The binder covers a mostly nonpolar patch of helices, the edge of a β-strand and several neighbouring loops on its target, a bacterial MaoC-like domain-containing protein. Every structure and outcome described here is computed rather than measured.

Target sequence: MQVQVGTDIPTRVVERVGAAEMKTMAALLHDPNPIHWDSAATRALEMGERVVNQGPINMSYVMNALVSWVGNDPSRLRAITLRFMANVFEGDRVEAGGTVTGLREVNGEQLADCDVWLDVTGGSRALAGTAVVALPS

The starting design is an 86-residue minibinder: MIKELSKIKTKEEVKKFIDDLIENHPDEVEILRKYFSKGDGPAGTPLGLGSIFTIDLDKLDDKEREEARFVISLLATLGKFEYDPN

Modelled complex:
């Protein structure tokens, strides 16, 4: 795997954020906030008709982009920090990506420091942060 | 649980895994809940606007590291199988 500072992590696209898994995630996390499954709640808060995606689901898109890039091995994602900057709504198209900002060799492993993000197509940056991954030999 | 996640090949299997986790694995559910309910934003919603989520495996003890590896594995698996309800 050939990597240098400035290398782009391949963009992963979710063409349409769906609502069904939001209900399952809310049950998993005991999240009582109805904006994740009830459009009446988003209407009442003047956020529009579309439900809001949960933070963990938004993070999952970024984590998958990183893990897919390094050979589908989740153990290679060694660190991640993500700031939640904007909501993602049902029906949004989102793009997860990143860029390599540094390379280090530690105990025979090559580590890549990355900037990472989740963007709503035609809209705001929903997540931004950093990650460290171990590159495949 | 991480070994079971690595065997998932379809979106339907992800959903089944999550349903089984909720019904039959309360300790693992509690790990996920603790990880995500602590991420406060200004509005008090777990991992809402303004929240910062951090995992750094090198800064964790052995138990915390295994819990974090489970969290990472679950989220990477969820993201792998394109989130589309249709």
């Amino acid at each position: 795997m050939q990597v240098q500072v400035g290398t782009d992590i391949p963009t992963r696209v979710v063409e349409r954020v769906g609502a069904a898994e939001m209900k399952t995630m809310a049950a998993l996390l005991h999240d009582p906030n109805p904006i994740h499954w009830d459009s009446a709640a988003t209407r009442a808060l003047e956020m529009g008709e579309r439900v809001v995606n949960q933070g963990p689901i938004n993070m999952s898109y970024v984590m998958n982009a990183l893990v897919s890039w390094v050979g589908n091995d989740p153990s290679r994602l060694r660190a991640i920090t993500l700031r939640f900057m904007a909501n993602v709504f049902e029906g949004d198209r989102v793009e997860a990506g990143g860029t390599v900002t540094g390379l280090r060799e530690v105990n025979g492993e090559q580590l890549a420091d990355c900037d990472v993000w989740l963007d709503v197509t035609g809209g705001s940056r929903a997540l931004a942060g950093t990650a460290v991954v171990a590159l495949p030999s | 649980m991480i070994k079971e996640l690595s065997k998932i090949k379809t979106k339907e299997e992800v959903k089944k895994f999550i349903d089984d986790l909720i019904e039959n694995h309360p300790d693992e559910v509690e790990i996920l809940r603790k990880y995500f309910s602590k991420g406060d934003g200004p509005a008090g919603t777990p991992l809402g606007l303004g929240s910062i989520f951090t995992i750094d495996l090198d800064k964790l003890d052995d138990k915390e590291r295994e819990e974090a590896r489970f969290v990472i594995s679950l989220l990477a698996t969820l993201g792998k199988f394109e989130y589309d309800p249709n």

Each step makes substitutions in the best design so far and is compared with it. They are carried forward only if the result outperforms that design.

## Step 1: Ser51 and Thr54

Problem: In the binder's strand, Ser51 pairs backbones with target Phe84 and rests against it, while Thr54 hydrogen-bonds to target Thr81. What do Ser51→Lys and Thr54→Val do?

Solution: The variant ties with the starting design in silico. Lys51 keeps the backbone bond, and Val54 trades its hydrogen bond for packing against target Thr81. The strand probably relies mainly on its backbone.

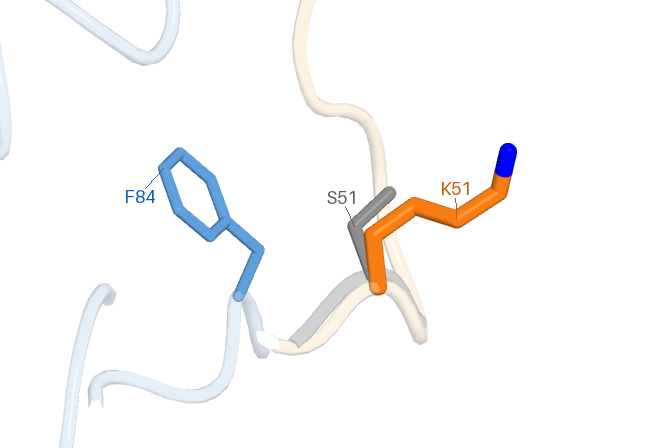
Ser51→Lys beside target Phe84, with the old side chain gray, the new one orange and target residues blue. Throughout, dashed lines are the polar contacts of just the one model drawn; the text follows the consensus of the predictions, so the two can differ.

## Step 2: Phe36 and Pro46

Problem: Phe36 lies against target Leu29, Pro56 and Met59, while Pro46, in a binder loop, has no lasting contact. How do Phe36→Leu and Pro46→Ser fare?

Solution: They outperform the start in silico, and both are kept. Leu36 still meets target Leu29 and Pro56. Ser46 hydrogen-bonds to target Asp31 through backbone and side chain and touches target Gln54 and Pro56, while binder Leu47 gains a backbone bond to target Gly55. Serine offers an amide hydrogen and a hydroxyl that proline lacks, which may anchor the loop, though either substitution could be responsible.

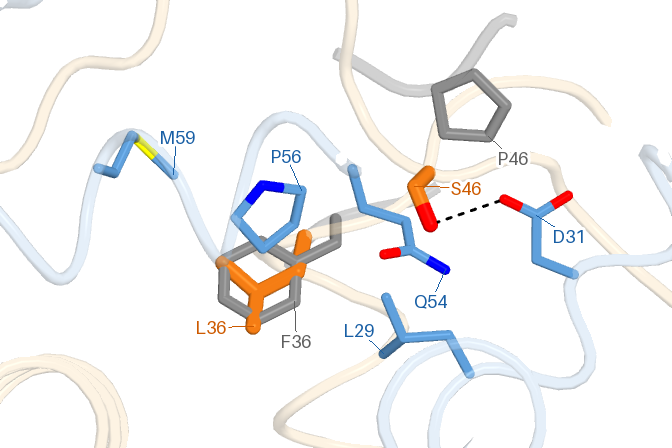
Phe36→Leu and Pro46→Ser with target Leu29, Asp31, Gln54, Pro56 and Met59.

## Step 3: Val29 and Ala76

Problem: Val29 grazes target Leu28. Ala76, in the binder's fourth helix, contacts target Met63, Asn64 and Val67. What follows from Val29→Leu and Ala76→Val?

Solution: Computed performance stays level. Leu29 packs against target Leu28, and Val76 reaches target Pro74 as binder Ser73 leaves it, so the added bulk may largely redistribute contact.

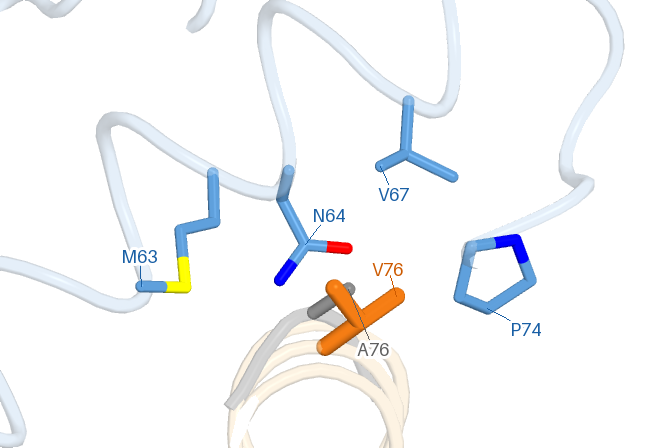
Ala76→Val among target Met63, Asn64, Val67 and Pro74.

## Step 4: Glu82 and Asn86

Problem: In the binder's tail, Glu82 touches target Tyr61 and the like-charged target Glu21, while Asn86 has no steady partner. Do Glu82→Gly and Asn86→Gln matter?

Solution: They make little difference in silico. Gly82 only brushes target Val14, and Gln86 stays free. Lost packing may offset any relief from repulsion.

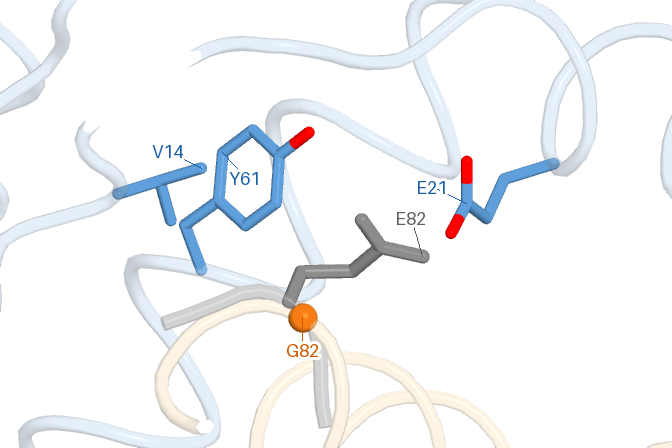
Glu82→Gly near target Val14, Glu21 and Tyr61.

## Step 5: Arg33 and Leu49

Problem: Arg33, in the binder's third helix, hydrogen-bonds to target His30 and the backbone of target Leu28 and Leu29. Loop residue Leu49 covers target Met85 and Ala86. What about Arg33→Asn with Leu49→Arg?

Solution: The prediction matches the best design so far. Asn33 still bonds to the backbone of target Leu28, and Arg49 lies against target Met85, so each seems to preserve part of the old role.

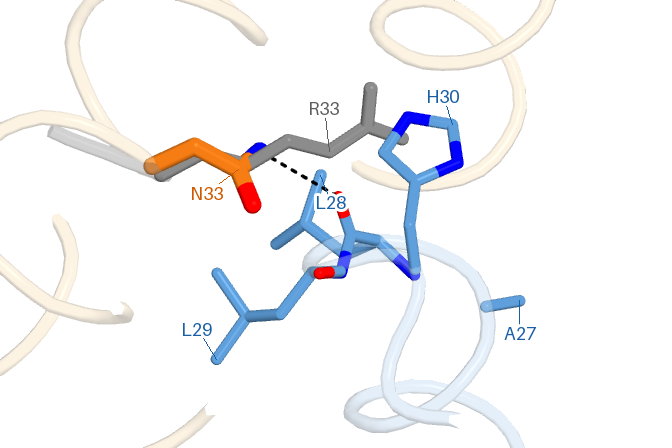
Arg33→Asn with target Ala27, Leu28, Leu29 and His30.

## Step 6: Lys15 and Leu74

Problem: Two helical residues skim the surface, Lys15 at target Thr24 and Leu74 at target Leu28. What comes of Lys15→Gln and Leu74→Val?

Solution: This pair underperforms in silico. Gln15 hydrogen-bonds to target Thr24, but Val74 has no stable contact, and the binder's loop loses its backbone bonds to target Asp31 and Gly55. Valine suits helices less well than leucine and may disturb the binder's fold.

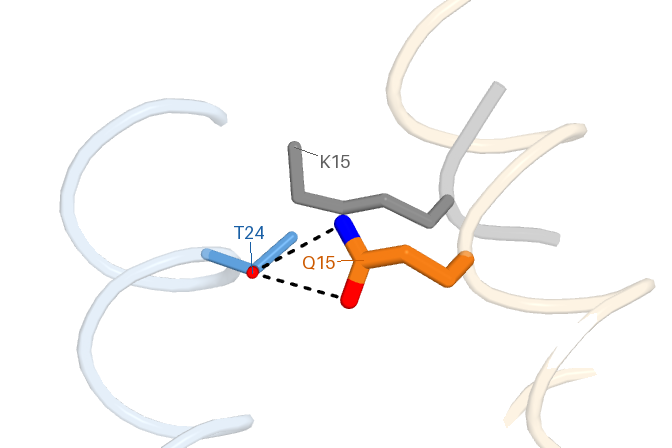
Lys15→Gln beside target Thr24.

## Step 7: Lys15 and Leu36

Problem: Lys15 lightly touches target Thr24, and Leu36 spans target Leu29 and Pro56. What happens with Lys15→Ala and Leu36→Ala?

Solution: In silico, the trimmed variant underperforms. Ala15 loses touch, Ala36 reaches only target Leu29, and binder Phe53 leaves target Ile80. Alanine at 36 may underfill this nonpolar patch, though its effect is not isolated.

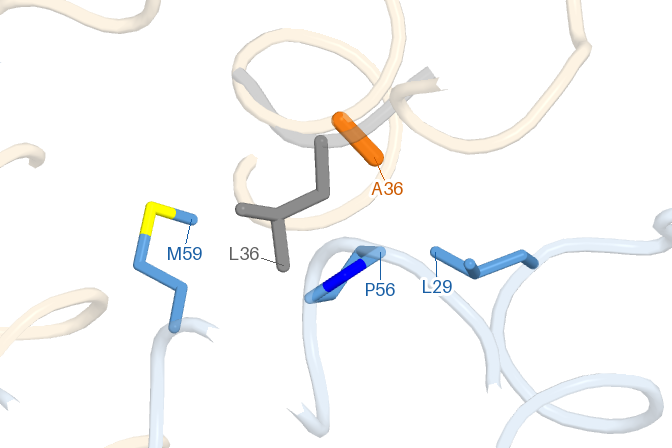
Leu36→Ala with target Leu29, Pro56 and Met59.

## Step 8: Leu47 and Leu75

Problem: Leu47 shares a backbone bond with target Gly55 and contacts target Phe84. Helical Leu75 sits among target Pro56, Met59, Ser60 and Met63. How do Leu47→Val and Leu75→Arg compare?

Solution: They underperform by a wide margin in silico. Val47 loses the backbone bond, and Arg75 keeps target Ser60 and Met63 but gives up the rest. A charge in a greasy site and a β-branched residue in the loop are both plausible causes.

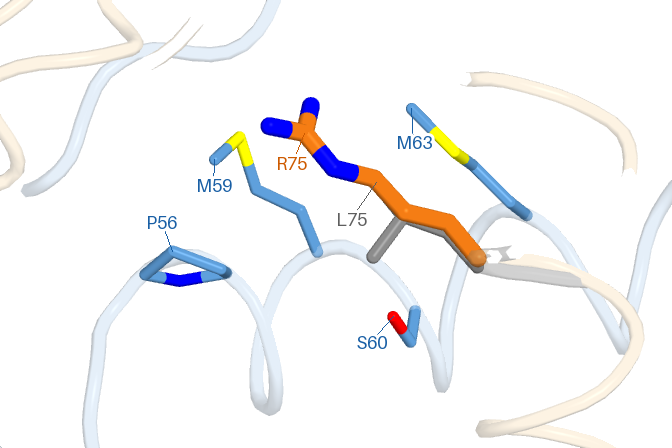
Leu75→Arg among target Pro56, Met59, Ser60 and Met63.

## Step 9: Ile22 and Ser51

Problem: Helical Ile22 rests on target Ala27 and Leu28, and Ser51 pairs with target Phe84. What do Ile22→Leu and Ser51→Asp change?

Solution: The computed result is a draw. Leu22 covers the same residues and Asp51 retains the backbone bond, again suggesting that the side chain at 51 matters little.

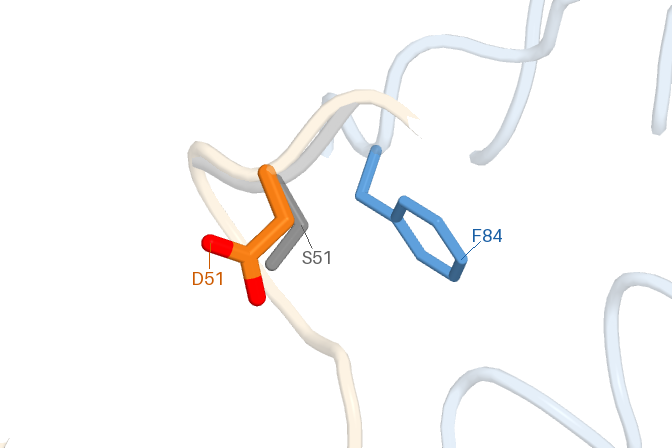
Ser51→Asp beside target Phe84.

## Step 10: Leu74 and Leu75

Problem: Leu74 grazes target Leu28, while Leu75 nestles against target Pro56, Met59, Ser60 and Met63. What is the effect of Leu74→Ser and Leu75→Pro?

Solution: The design underperforms in silico. Neither new residue holds a contact, and binder Ala76 loses target Met63. Proline probably distorts the helix, and removing both leucines strips away nonpolar bulk.

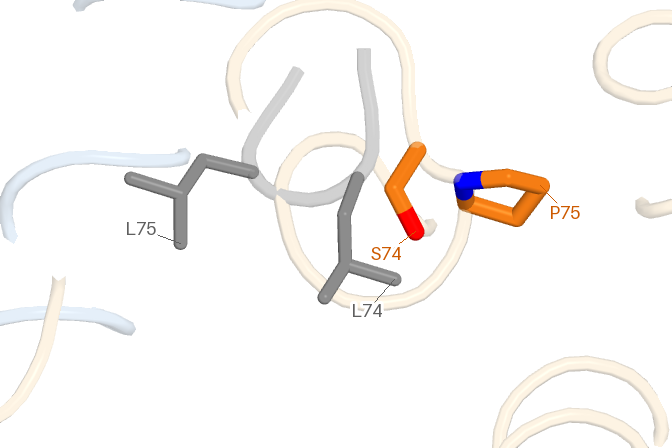
Leu74→Ser and Leu75→Pro, with the old binder overlaid on the new pose and no target residue near enough to draw.

## Step 11: Asp56 and Leu74

Problem: Asp56, in the binder's strand, lies against target Ala79, and Leu74 just reaches target Leu28. Where do Asp56→Asn and Leu74→Lys lead?

Solution: The variant underperforms heavily in silico. Asn56 keeps its contact, Lys74 has none, and binder Ala76 again leaves target Met63. These shifts hardly explain so large a drop. Every variant that replaces Leu74 fares worse, suggesting that it supports the binder's fold, although it never changes alone.

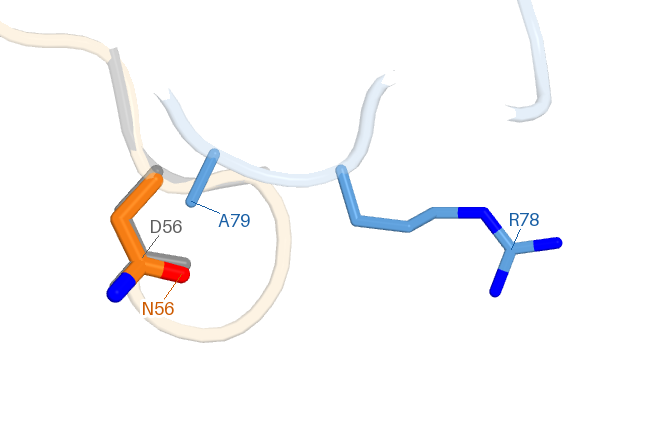
Asp56→Asn near target Arg78 and Ala79.

## Step 12: Thr45 and Leu49

Problem: In the binder's loop, Thr45 brushes target Asp31 and Pro32, while Leu49 contacts target Met85 and Ala86. How do Thr45→Glu and Leu49→Val perform?

Solution: Together they outperform the best design so far in silico and are carried forward. Glu45 settles against target Pro32 and Asn33, Val49 adds target Asn87, and binder Ile72 gains target Met63. The loop may fit more closely at both ends, but the credit cannot be divided.

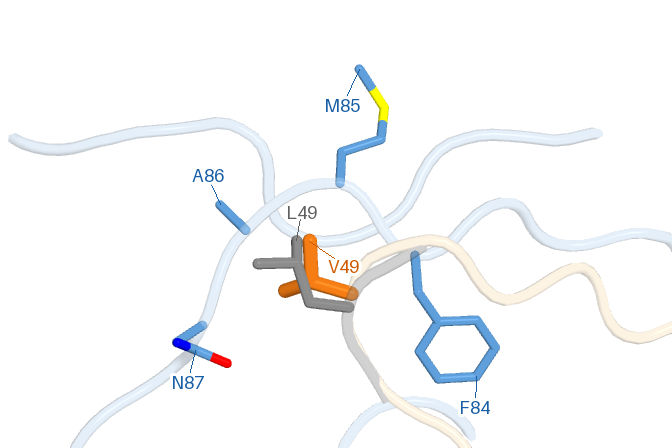
Leu49→Val with target Phe84, Met85, Ala86 and Asn87.

## Step 13: Gly48 and Thr54

Problem: Loop residue Gly48 makes faint contact with target Phe84, and Thr54 hydrogen-bonds to target Thr81. What results from Gly48→Leu and Thr54→Leu?

Solution: The two leucines underperform in silico. Neither packs firmly, and the bond to target Thr81 disappears. Valine gave up that bond without evident cost in step 1, so lost glycine flexibility or leucine's shape at 54 seems a likelier cause.

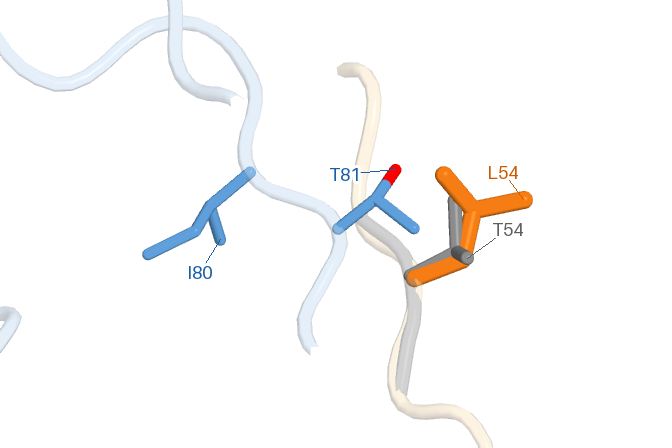
Thr54→Leu beside target Ile80 and Thr81.

## Step 14: Ile18 and Leu78

Problem: On the binder's helices, Ile18 meets target Thr24 and Leu28, and Leu78 skims target Met25 and Ser60. Do Ile18→Val and Leu78→Met shift the balance?

Solution: Performance in silico holds steady. Val18 keeps the same partners and Met78 packs against target Met25, so these conservative exchanges appear to fit.

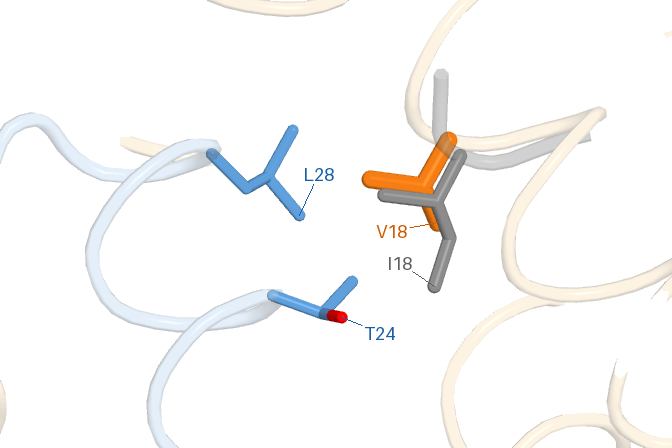
Ile18→Val with target Thr24 and Leu28.

## Step 15: Arg33 and Ser37

Problem: Arg33 bonds to the backbone of target Leu29 and leans on target His30, while Ser37 grazes target Leu29. What do Arg33→Tyr and Ser37→Val bring?

Solution: They yield a design that underperforms in silico. Val37 packs against target Leu29, but Tyr33 scarcely reaches it, and binder Glu45 approaches the like-charged target Asp31. Since the tolerated asparagine kept a bond to the target backbone, losing that link may matter.

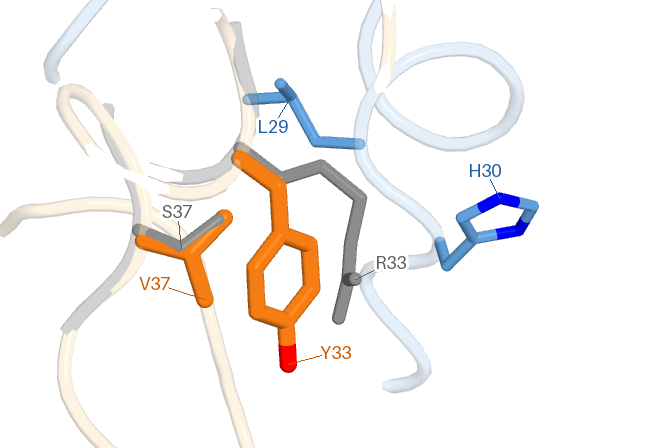
Arg33→Tyr and Ser37→Val near target Leu29 and His30.

## Step 16: Ala76 and Glu82

Problem: Ala76 contacts target Met63, Asn64 and Val67, and Glu82 sits against target Glu21. How does the design respond to Ala76→Val and Glu82→Gln?

Solution: It comes out even in silico. Val76 again takes over target Pro74 from binder Ser73, and Gln82 touches target Glu21 and Tyr61. As in step 4, removing the like charge brings no evident gain, so the repulsion is probably mild.

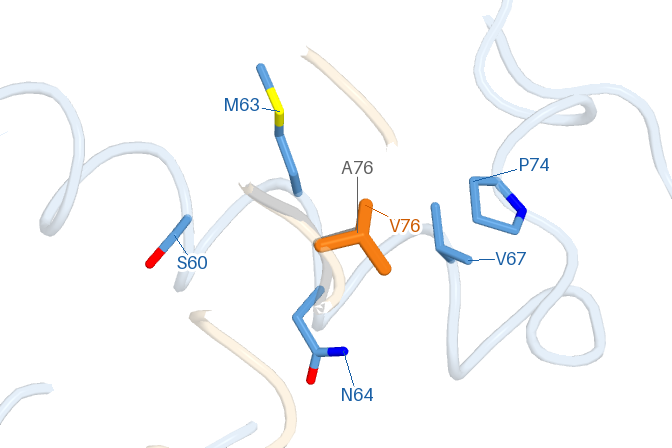
Ala76→Val with target Met63, Asn64, Val67 and Pro74.

## Step 17: Ala76 and Gly79

Problem: Ala76 packs against target Met63 and Val67, while Gly79, a helical turn later, brushes target Arg12, Ser60, Tyr61 and Asn64. What of Ala76→Thr and Gly79→Lys?

Solution: The variant neither outperforms nor underperforms in silico. Both new residues rest on target Asn64, and Thr76 reaches target Pro74 while leaving target Met63 and Val67. Gains and losses may cancel.

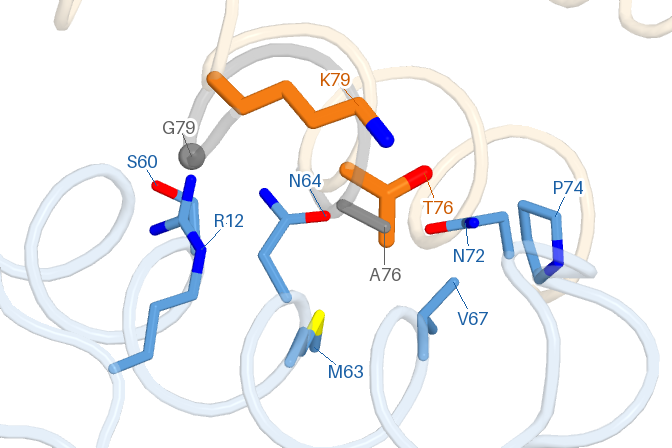
Ala76→Thr and Gly79→Lys near target Arg12, Met63, Asn64, Val67 and Pro74.

## Step 18: Leu75 and Leu78

Problem: Leu75 lies among target Pro56, Met59, Ser60 and Met63, while Leu78 only skims target Met25 and Ser60. What follows Leu75→Met and Leu78→Tyr?

Solution: The computed standing is about the same. Met75 keeps all those partners except target Met59. Tyr78 packs broadly and bonds to the backbone of target Glu21 and Met25, but binder Leu21 and Val29 leave target Leu28, perhaps offsetting the gain.

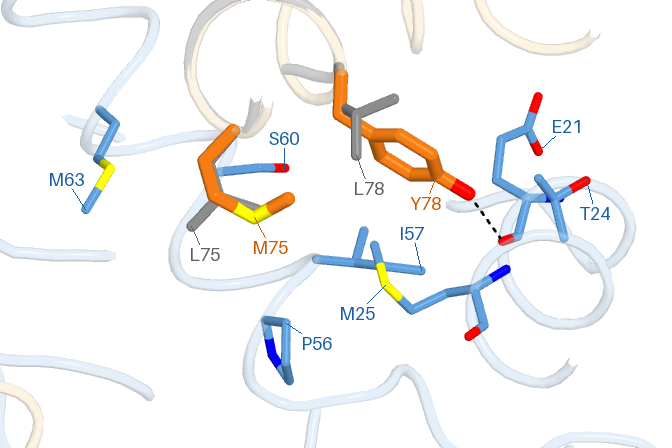
Leu75→Met and Leu78→Tyr with target Glu21, Met25, Pro56, Ser60 and Met63.

## Step 19: Leu36 and Ile72

Problem: Leu36 touches target Leu29 and Pro56, and helical Ile72 touches target Met63 and Leu77. How do Leu36→Ile and Ile72→Trp fare?

Solution: In silico they underperform severely. Ile36 keeps its partners and Trp72 adds target Pro74 and Ile80, yet the binder's loop loses its hydrogen bonds to target Asp31 and Gly55. The bulky ring may shift the binder, or the new branching at 36 may disturb the loop.

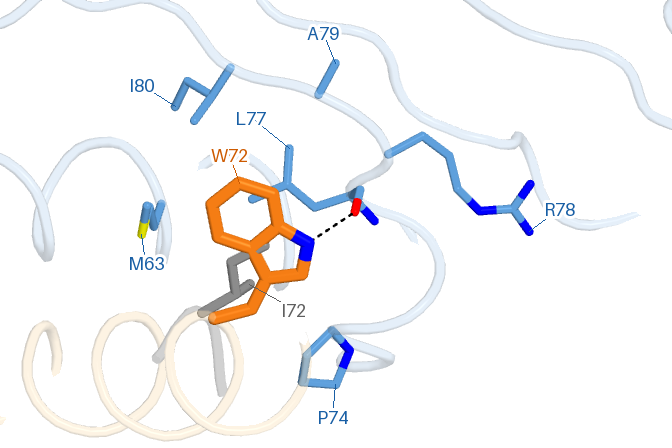
Ile72→Trp among target Met63, Pro74, Leu77 and Ile80.

## What the target wants

The best design overall carries Phe36→Leu, Thr45→Glu, Pro46→Ser and Leu49→Val. It outperforms the start in silico, and its interface is predicted with confidence.

Final sequence: MIKELSKIKTKEEVKKFIDDLIENHPDEVEILRKYLSKGDGPAGESLGVGSIFTIDLDKLDDKEREEARFVISLLATLGKFEYDPN

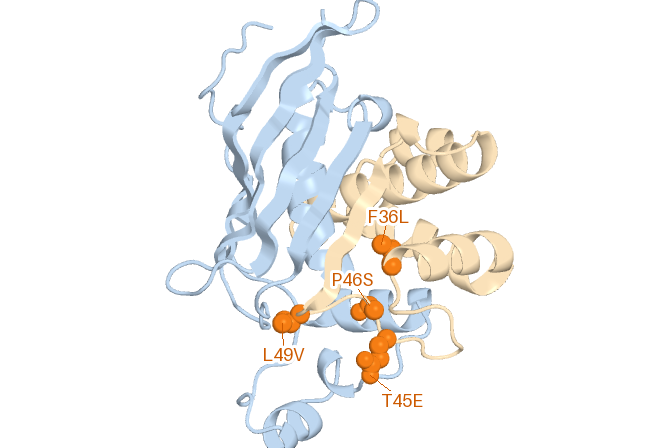
The final complex, with the target pale blue, the binder pale orange and side chains that differ from the start as orange spheres.

The predictions favor a binder strand that pairs through its backbone with target Arg78, Ile80, Leu82 and Phe84, while binder Phe53 packs against target Met59, Met63 and Ile80. In the preceding loop they favor Glu45, Ser46 and Val49, with hydrogen bonds from Ser46 to target Asp31 and from Leu47 to target Gly55.

On the binder's helices, they favor medium-sized nonpolar side chains: at 18 and 22 over target Leu28, leucine at 36, isoleucine at 72, leucine at 74, and leucine or methionine at 75. Binder position 33 seems to need a hydrogen-bond donor that reaches the target backbone, whereas 51, 76, 78 and 82 accept some variety.

Though substitutions were only tried in pairs, the predictions argue against charge or proline at binder position 75, replacing Leu74, Leu47 or Gly48, alanine at 36, and large aromatic rings at 33 or 72. Added contacts do not rescue any modelled design whose loop loses its bond to target Gly55.